The target was the FecR protein domain-containing protein.

Target sequence: MSGFSRAGCCALAWSLLLIGSATAQPATDVGCTASPSAAGTQVWRCDNGITIVAENGARFELKDVNRDGHIDTVELSGKALLVEVPRKPGGNPFKVLTPQAIAAVRGTKWAVDVAETKTSVFVANGRVGVTRRVARGRGAVLGPGEGVDVEASGPLTVKTWGQPRVDALMARLGQ

Starting nanobody (both chains numbered sequentially): EVQLVESGGGLVQAGGSLRLSCVASGITLRGRLLAWYRQPPGNERDWVATILDDNTSYADSVKGRFTVSRDNAKNTLYLQMNSLEPEDTATYYCWDFYDDIWGQGTLVTVSS

This is the structural model for those sequences.
Amino acid sequence: MSGFSRAGCCALAWSLLLIGSATAQPATDVGCTASPSAAGTQVWRCDNGITIVAENGARFELKDVNRDGHIDTVELSGKALLVEVPRKPGGNPFKVLTPQAIAAVRGTKWAVDVAETKTSVFVANGRVGVTRRVARGRGAVLGPGEGVDVEASGPLTVKTWGQPRVDALMARLGQ
Amino acid sequence: EVQLVESGGGLVQAGGSLRLSCVASGITLRGRLLAWYRQPPGNERDWVATILDDNTSYADSVKGRFTVSRDNAKNTLYLQMNSLEPEDTATYYCWDFYDDIWGQGTLVTVSS
């Protein structure tokens, strides 16, 4: 299997070519362009207005499931992303899949953090609908300042996160 | 203009069945988090069922009797209601999370 990244910024990825096989479509297939940031994170800017900040070492794939040339799905399997999705009434949905959760978003700035047995979701702005991968119960809808921890089972309890927890996650995302 | 229009409600005897439809225009339902709610007479709106992709979930009061589904080719959300009881009497609404749109509702009346 192959590994490949966009040619335009190859210099930053050069020293890590020993990482295993290719994980996903190239960024240009989904309309996104990557650049590094000062904190060792990677910033993806997409032509539908979506911005993704990936924590150093995050494991994720950018996908165009409906094949319209624009990102509509991210599969995150490790560490954290900060995602900003513009509100476009009537537009195509965007979602993030993790091992424990599916997050559907609406005009949001929000973070998702995948640990070994748990997905945590925090909303800075907008609304995020969160369901378990194996759907039991109604799921949860989160607004600004709220978060949820999603495990394999148990209720989805929405809480207002304390500032120290928010700050710790955002620091990992170069914020 | 974005609209959700419910249909299929009516008067039915206890033990009977109905299938509700929610047809969307101005948006494509594929990939959206969608739900059915119901509002019994004189009461608040209660959650009934949710669908996101192939994942479905149900309120305890309807589990095993109601089935939510989506037909992407017809841009339509369905609620199959079996073994209806008088307490299922309500106006049923479909809801789209992404645009926060509700339909106008369809009345289901279950007589004993």

All structures were computed, and the effect of each replacement was inferred from a model's assessment of the interface rather than measured.

## Candidate 1: Y98N

Carrying Y98N in CDR3, the binder formed a far stronger predicted interaction than the starting design, and became the reference. Tyr98 had rested against the target's Gly91–Pro93 loop segment, hydrogen bonding with Arg87 and Asn92. Asn98 only grazed Pro93 and the Ala104–Arg106 strand. The lost contacts did not explain the gain, although removing a bulky ring may have let CDR3 settle more comfortably.

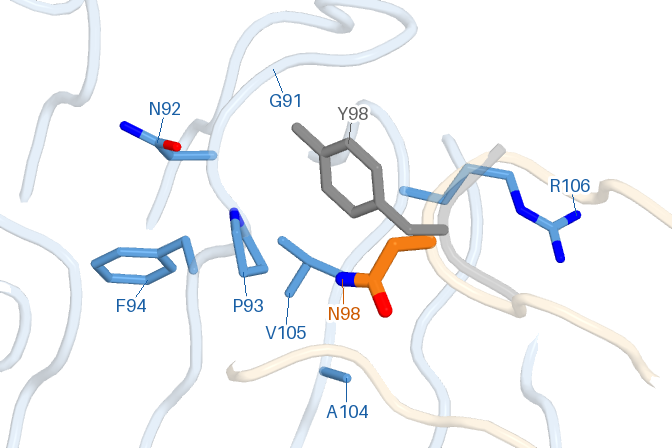
Y98N beside target Gly91–Phe94 and Ala104–Arg106, with the old side chain gray, the new one orange and target residues blue. Throughout, dashed lines are the polar contacts of just the one model drawn; only those that persist from model to model count as bonds in the text.

## Candidate 2: N55V

Computed against the reference, N55V in CDR2 was positive for binding and was carried forward. Asn55 had contacted target Ile102, whereas Val55 lay against Arg133 and Ala135. A small nonpolar group plausibly suited the alanine methyl and the arginine's aliphatic stem. Elsewhere, binder Asp99 gained a backbone hydrogen bond to target Arg87, and binder Trp47 lost contact with Gly137.

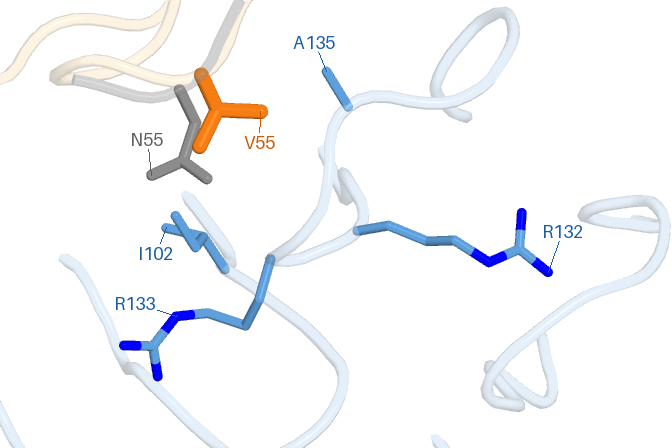
N55V with target Ile102, Arg132, Arg133 and Ala135.

## Candidate 3: D99S

The D99S variant, altered in CDR3, was predicted to bind less strongly than the reference. Asp99 had touched target Pro89, bonded through its backbone to Arg87, and hydrogen bonded to the Gly90 backbone. Ser99 lost the Gly90 bond but kept the rest. Serine also lacked a negative charge, which may have mattered beside a loop bearing Arg87 and Lys88.

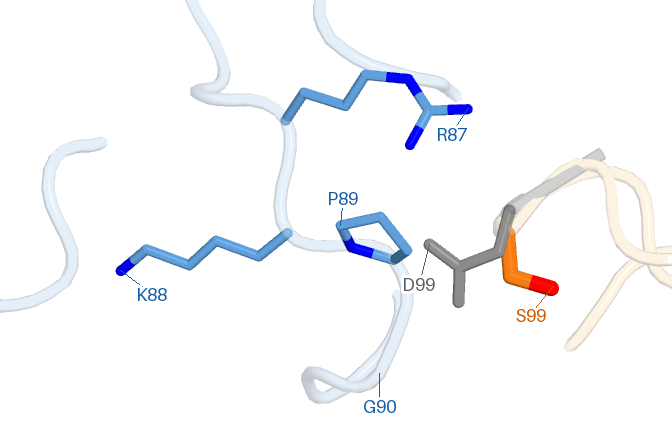
D99S with target Arg87–Gly90.

## Candidate 4: D99L

D99L yielded a binder expected to grip the target far less firmly than the reference. Leu99 leaned on target Gly90 and Gly91 without either of the aspartate's hydrogen bonds. Binder Ile27 also lost contact with Gly90, and Val55 with Ala135. A hydrocarbon side chain was probably a poor partner for the loop's polar backbone.

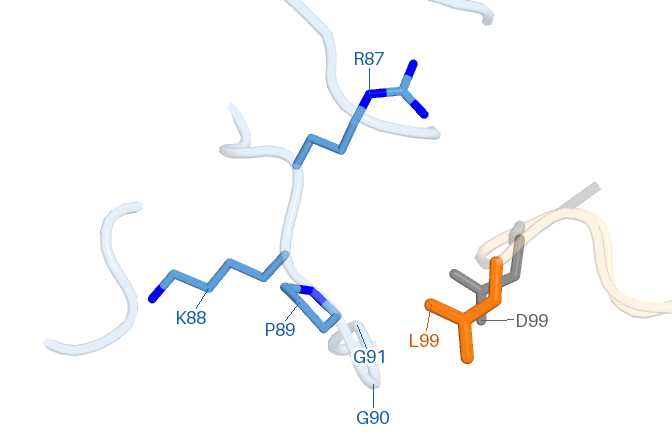
D99L with target Arg87–Gly91.

## Candidate 5: I27N

The sequence containing I27N, in CDR1, bound with about unchanged tightness in the model and was not retained. Isoleucine and asparagine both rested on target Gly90, suggesting that this contact did not depend on a hydrophobic side chain.

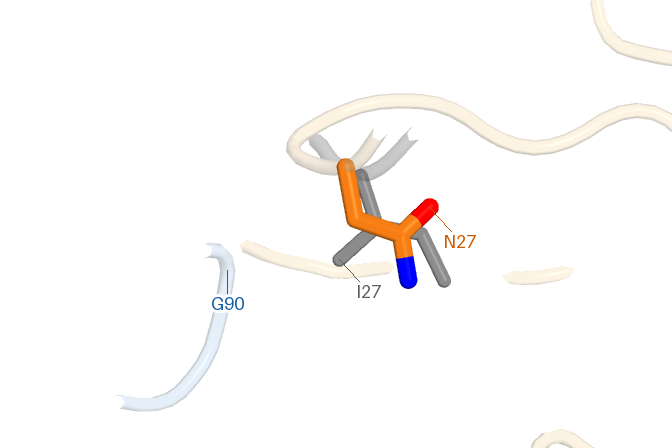
I27N with target Gly90.

## Candidate 6: D99Q

With D99Q, the binder's predicted interaction was weaker than that of the reference. Gln99 preserved the contacts with target Arg87, Pro89 and Gly90 and added a hydrogen bond to the Lys88 backbone, while binder Asn98 gained one to the Val105 backbone. Extra hydrogen bonds were thus not enough. As with serine and leucine, the missing charge may have been a cost, although Asp99 had formed no salt bridge.

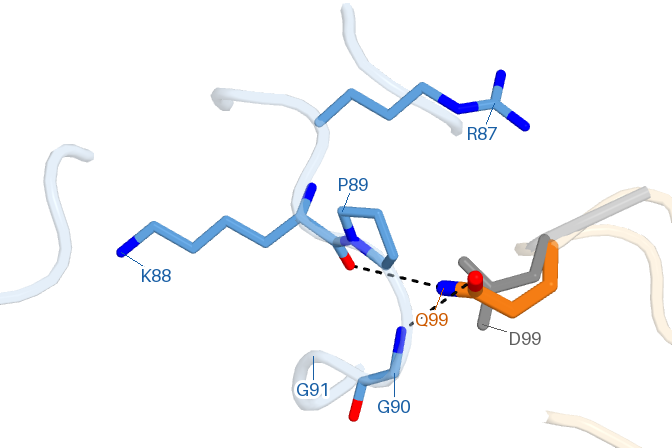
D99Q with target Arg87–Gly91.

## Candidate 7: G26H

The computed effect of G26H in CDR1 was essentially flat for binding, and the reference stood. Both glycine and histidine only skimmed target Gly90, so the added ring apparently found little to engage or obstruct.

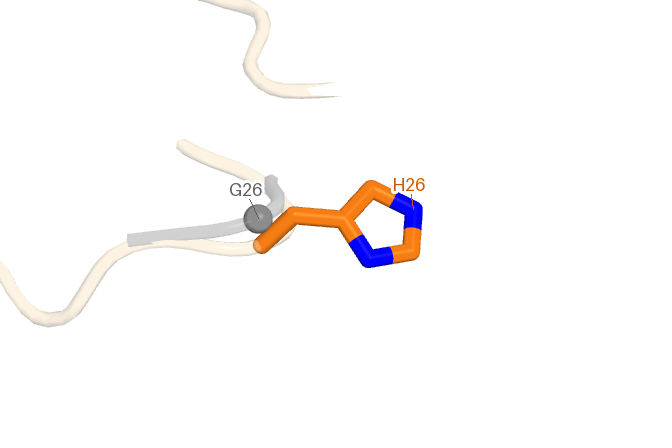
G26H, with no target residue close enough to be drawn.

## Candidate 8: R30I

The R30I variant, also in CDR1, was predicted to bind about as strongly as the reference and was set aside. Neither side chain made more than marginal contact with target Pro93. Binder Asp99 lost its backbone hydrogen bond to Arg87, which suggested that this bond was dispensable.

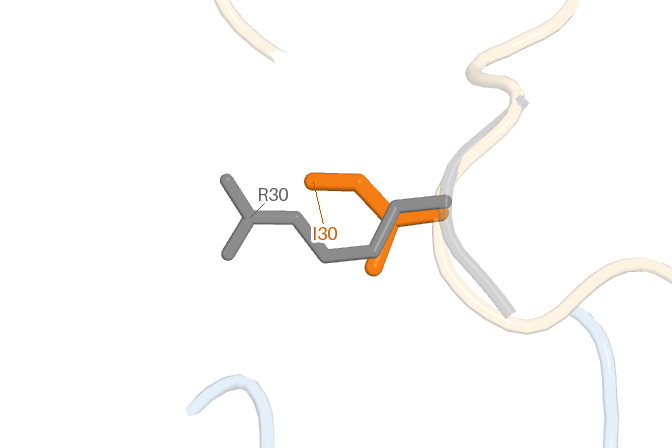
R30I, with no target residue near enough to appear.

## Candidate 9: F97V

F97V in CDR3 gave a binder with a far looser predicted grip than the reference. Phe97 had covered the target's Ala104–Arg106 and Arg127–Gly129 strands together with Val141, and its backbone had hydrogen bonded to Arg106. The variant could not be placed reliably on the target. Valine was probably too small to span this patch, where glycine and alanine left room for a ring.

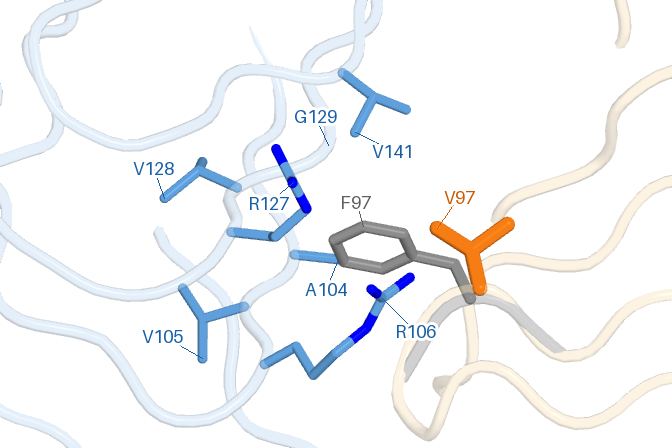
F97V laid onto the earlier design's pose, with target Ala104–Arg106, Arg127–Gly129 and Val141.

## Candidate 10: F97L

The sequence containing F97L bound far more loosely in the model, which again found no dependable binding arrangement. Leucine was closer in size to phenylalanine but still did not substitute for it. Both replacements therefore suggested that the patch required a broad, flat ring as well as hydrophobicity.

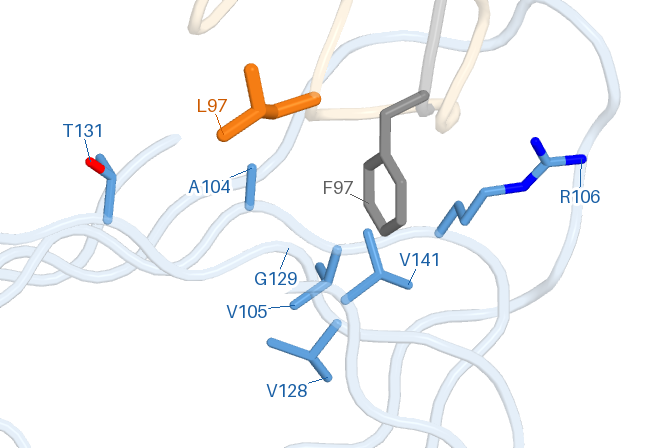
F97L with target Ala104–Arg106, Val128, Gly129, Thr131 and Val141.

## Candidate 11: D100R

Carrying D100R in CDR3, the binder had a far weaker predicted interaction than the reference. Asp100 had lain against target Arg106 and formed a salt bridge with it. The variant's placement was too uncertain to assign contacts, but exchanging an attraction for a likely repulsion between arginines was a plausible cause.

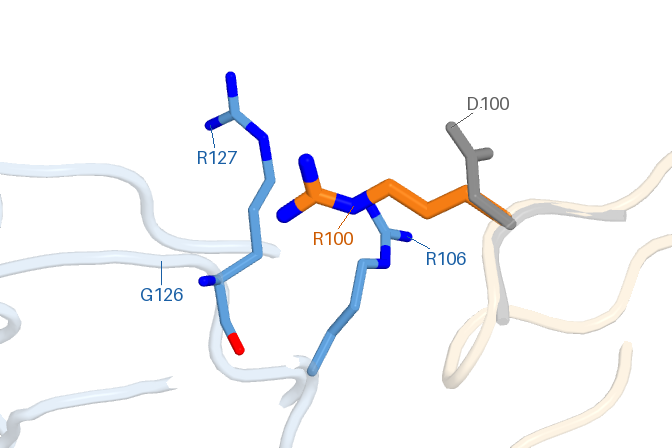
D100R laid onto the earlier design's pose, with target Arg106, Gly126 and Arg127.

## Candidate 12: D100F

Relative to the reference, D100F was computed to be strongly negative for binding. The Arg106 salt bridge disappeared and the binder shifted, placing Phe100 on target Arg127–Gly129 and Val141, the surface Phe97 covered in the reference. Binder Asp53 lost its salt bridge to Lys95, and Leu33 moved from Gly129 to Ile102. New contacts from framework Tyr37 and Arg45 to target Arg138 did not compensate. Both replacements at this position pointed to a need for the acid.

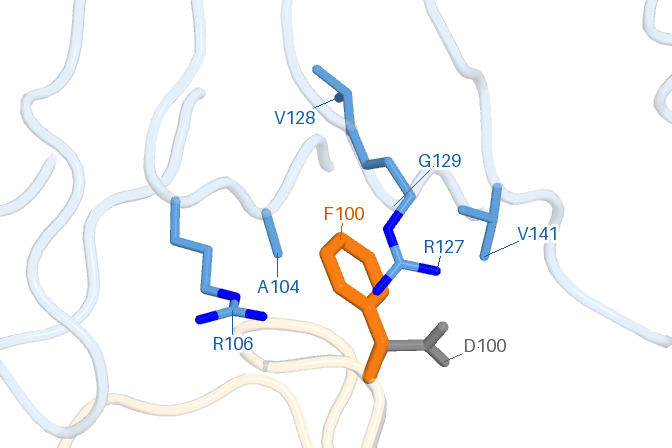
D100F, with the old binder laid onto the new pose, beside target Ala104, Arg106, Arg127–Gly129 and Val141.

## Candidate 13: D99W

The D99W variant was expected to bind far less strongly than the reference. Trp99 touched only target Pro89, without the aspartate's hydrogen bonds. Binder Phe97 and Asp100 lost, respectively, their packing and salt bridge with Arg106, and Ile27 left Gly90, although Trp47 and Ser57 gained contacts with Gly137 and Ala135. Besides removing the charge, the large indole probably disturbed its CDR3 neighbors.

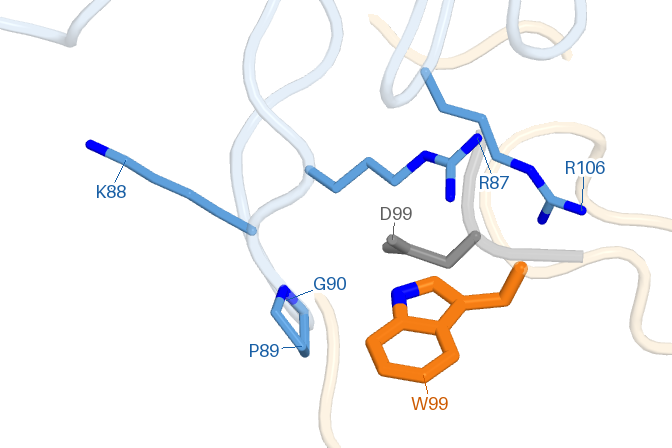
D99W with target Arg87–Gly90 and Arg106.

## Candidate 14: L33E

L33E in CDR1 produced a binder predicted to hold the target far less firmly than the reference. Leu33 had sat on target Ala104 and Gly129, at the patch shared with Phe97. Glu33 only brushed these residues and Thr131, and its carboxylate was probably ill suited to so nonpolar a surface. Binder Trp47 regained Gly137, while Asp99 lost its Arg87 bond.

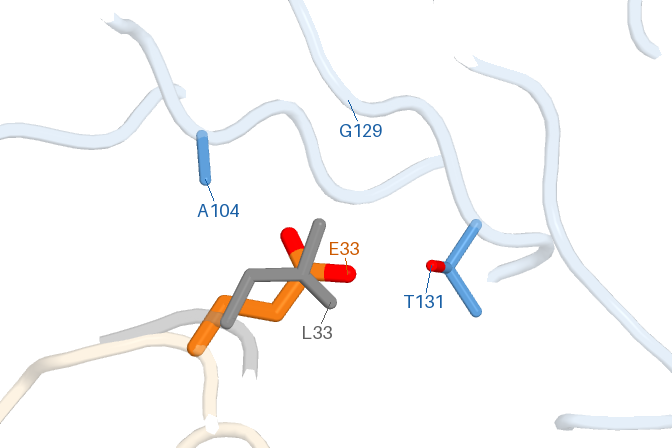
L33E with target Ala104, Gly129 and Thr131.

## Candidate 15: G31A

The sequence containing G31A, in CDR1, bound with much the same modelled tightness and was not adopted. Alanine, like glycine, lay at the fringe of target Pro93 and Lys95. The Asp99 bond to target Arg87 again lapsed without evident cost.

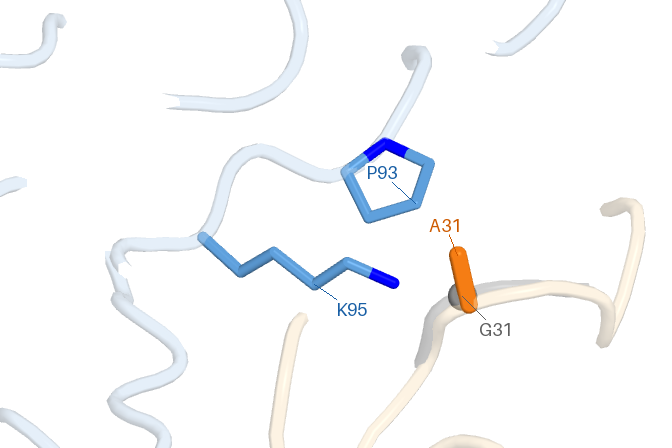
G31A with target Pro93 and Lys95.

## Candidate 16: L52I

Carrying L52I in CDR2, the binder formed a stronger predicted interaction than the reference, and the replacement was kept. Leu52 had contacted target Ile102; Ile52 retained this and also reached Lys95. Branching nearer the backbone may have fitted the side chain better against these strand residues. Binder Trp47 and Ser57 gained contacts with Gly137 and Ala135, while Asp99 gave up its Arg87 bond.

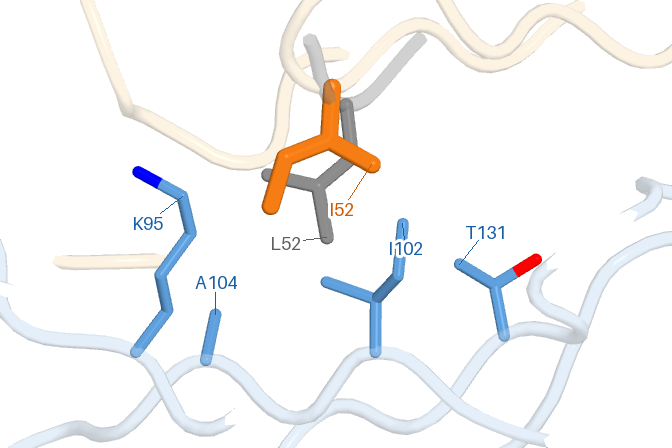
L52I with target Lys95, Ile102, Ala104 and Thr131.

## Final design and target preferences

The best design combined L52I/N55V/Y98N. It had a confidently modelled interface and far better predicted binding than the starting nanobody.

Final sequence: EVQLVESGGGLVQAGGSLRLSCVASGITLRGRLLAWYRQPPGNERDWVATIIDDVTSYADSVKGRFTVSRDNAKNTLYLQMNSLEPEDTATYYCWDFNDDIWGQGTLVTVSS

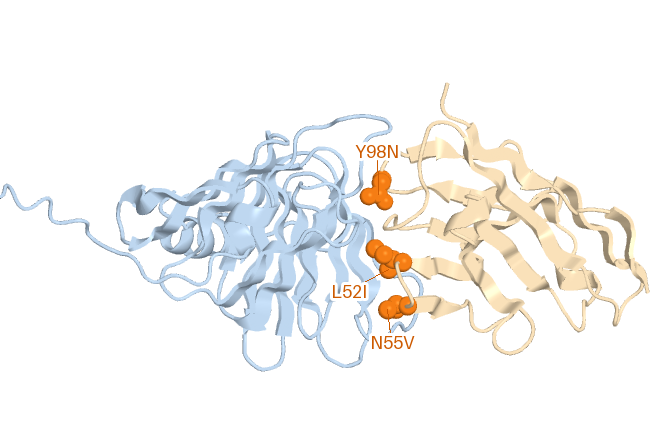
The final complex, with the target pale blue, the binder pale orange and side chains differing from the start as orange spheres.

The predictions favored a nonpolar center, with the binder's Phe97 ring and Leu33 covering target Ala104 and Gly129. Around it, they favored acids facing basic regions: Asp100 paired with target Arg106, and Asp99 beside the Arg87–Gly90 loop. In CDR2, the compact, branched Ile52 and Val55 suited the surface formed by target Lys95, Ile102 and Ala135, and in CDR3 asparagine was preferred to tyrosine at position 98. Binder Arg32, Trp47, Asp53 and Ser57 also made contacts but were never varied.

Positions 26, 27, 30 and 31 tolerated the replacements tried without gain. The predictions argued against smaller aliphatic residues at 97, an acid at 33, and giving up the aspartate at 99 or 100, particularly for a bulky hydrophobic residue or, at 100, a positive charge.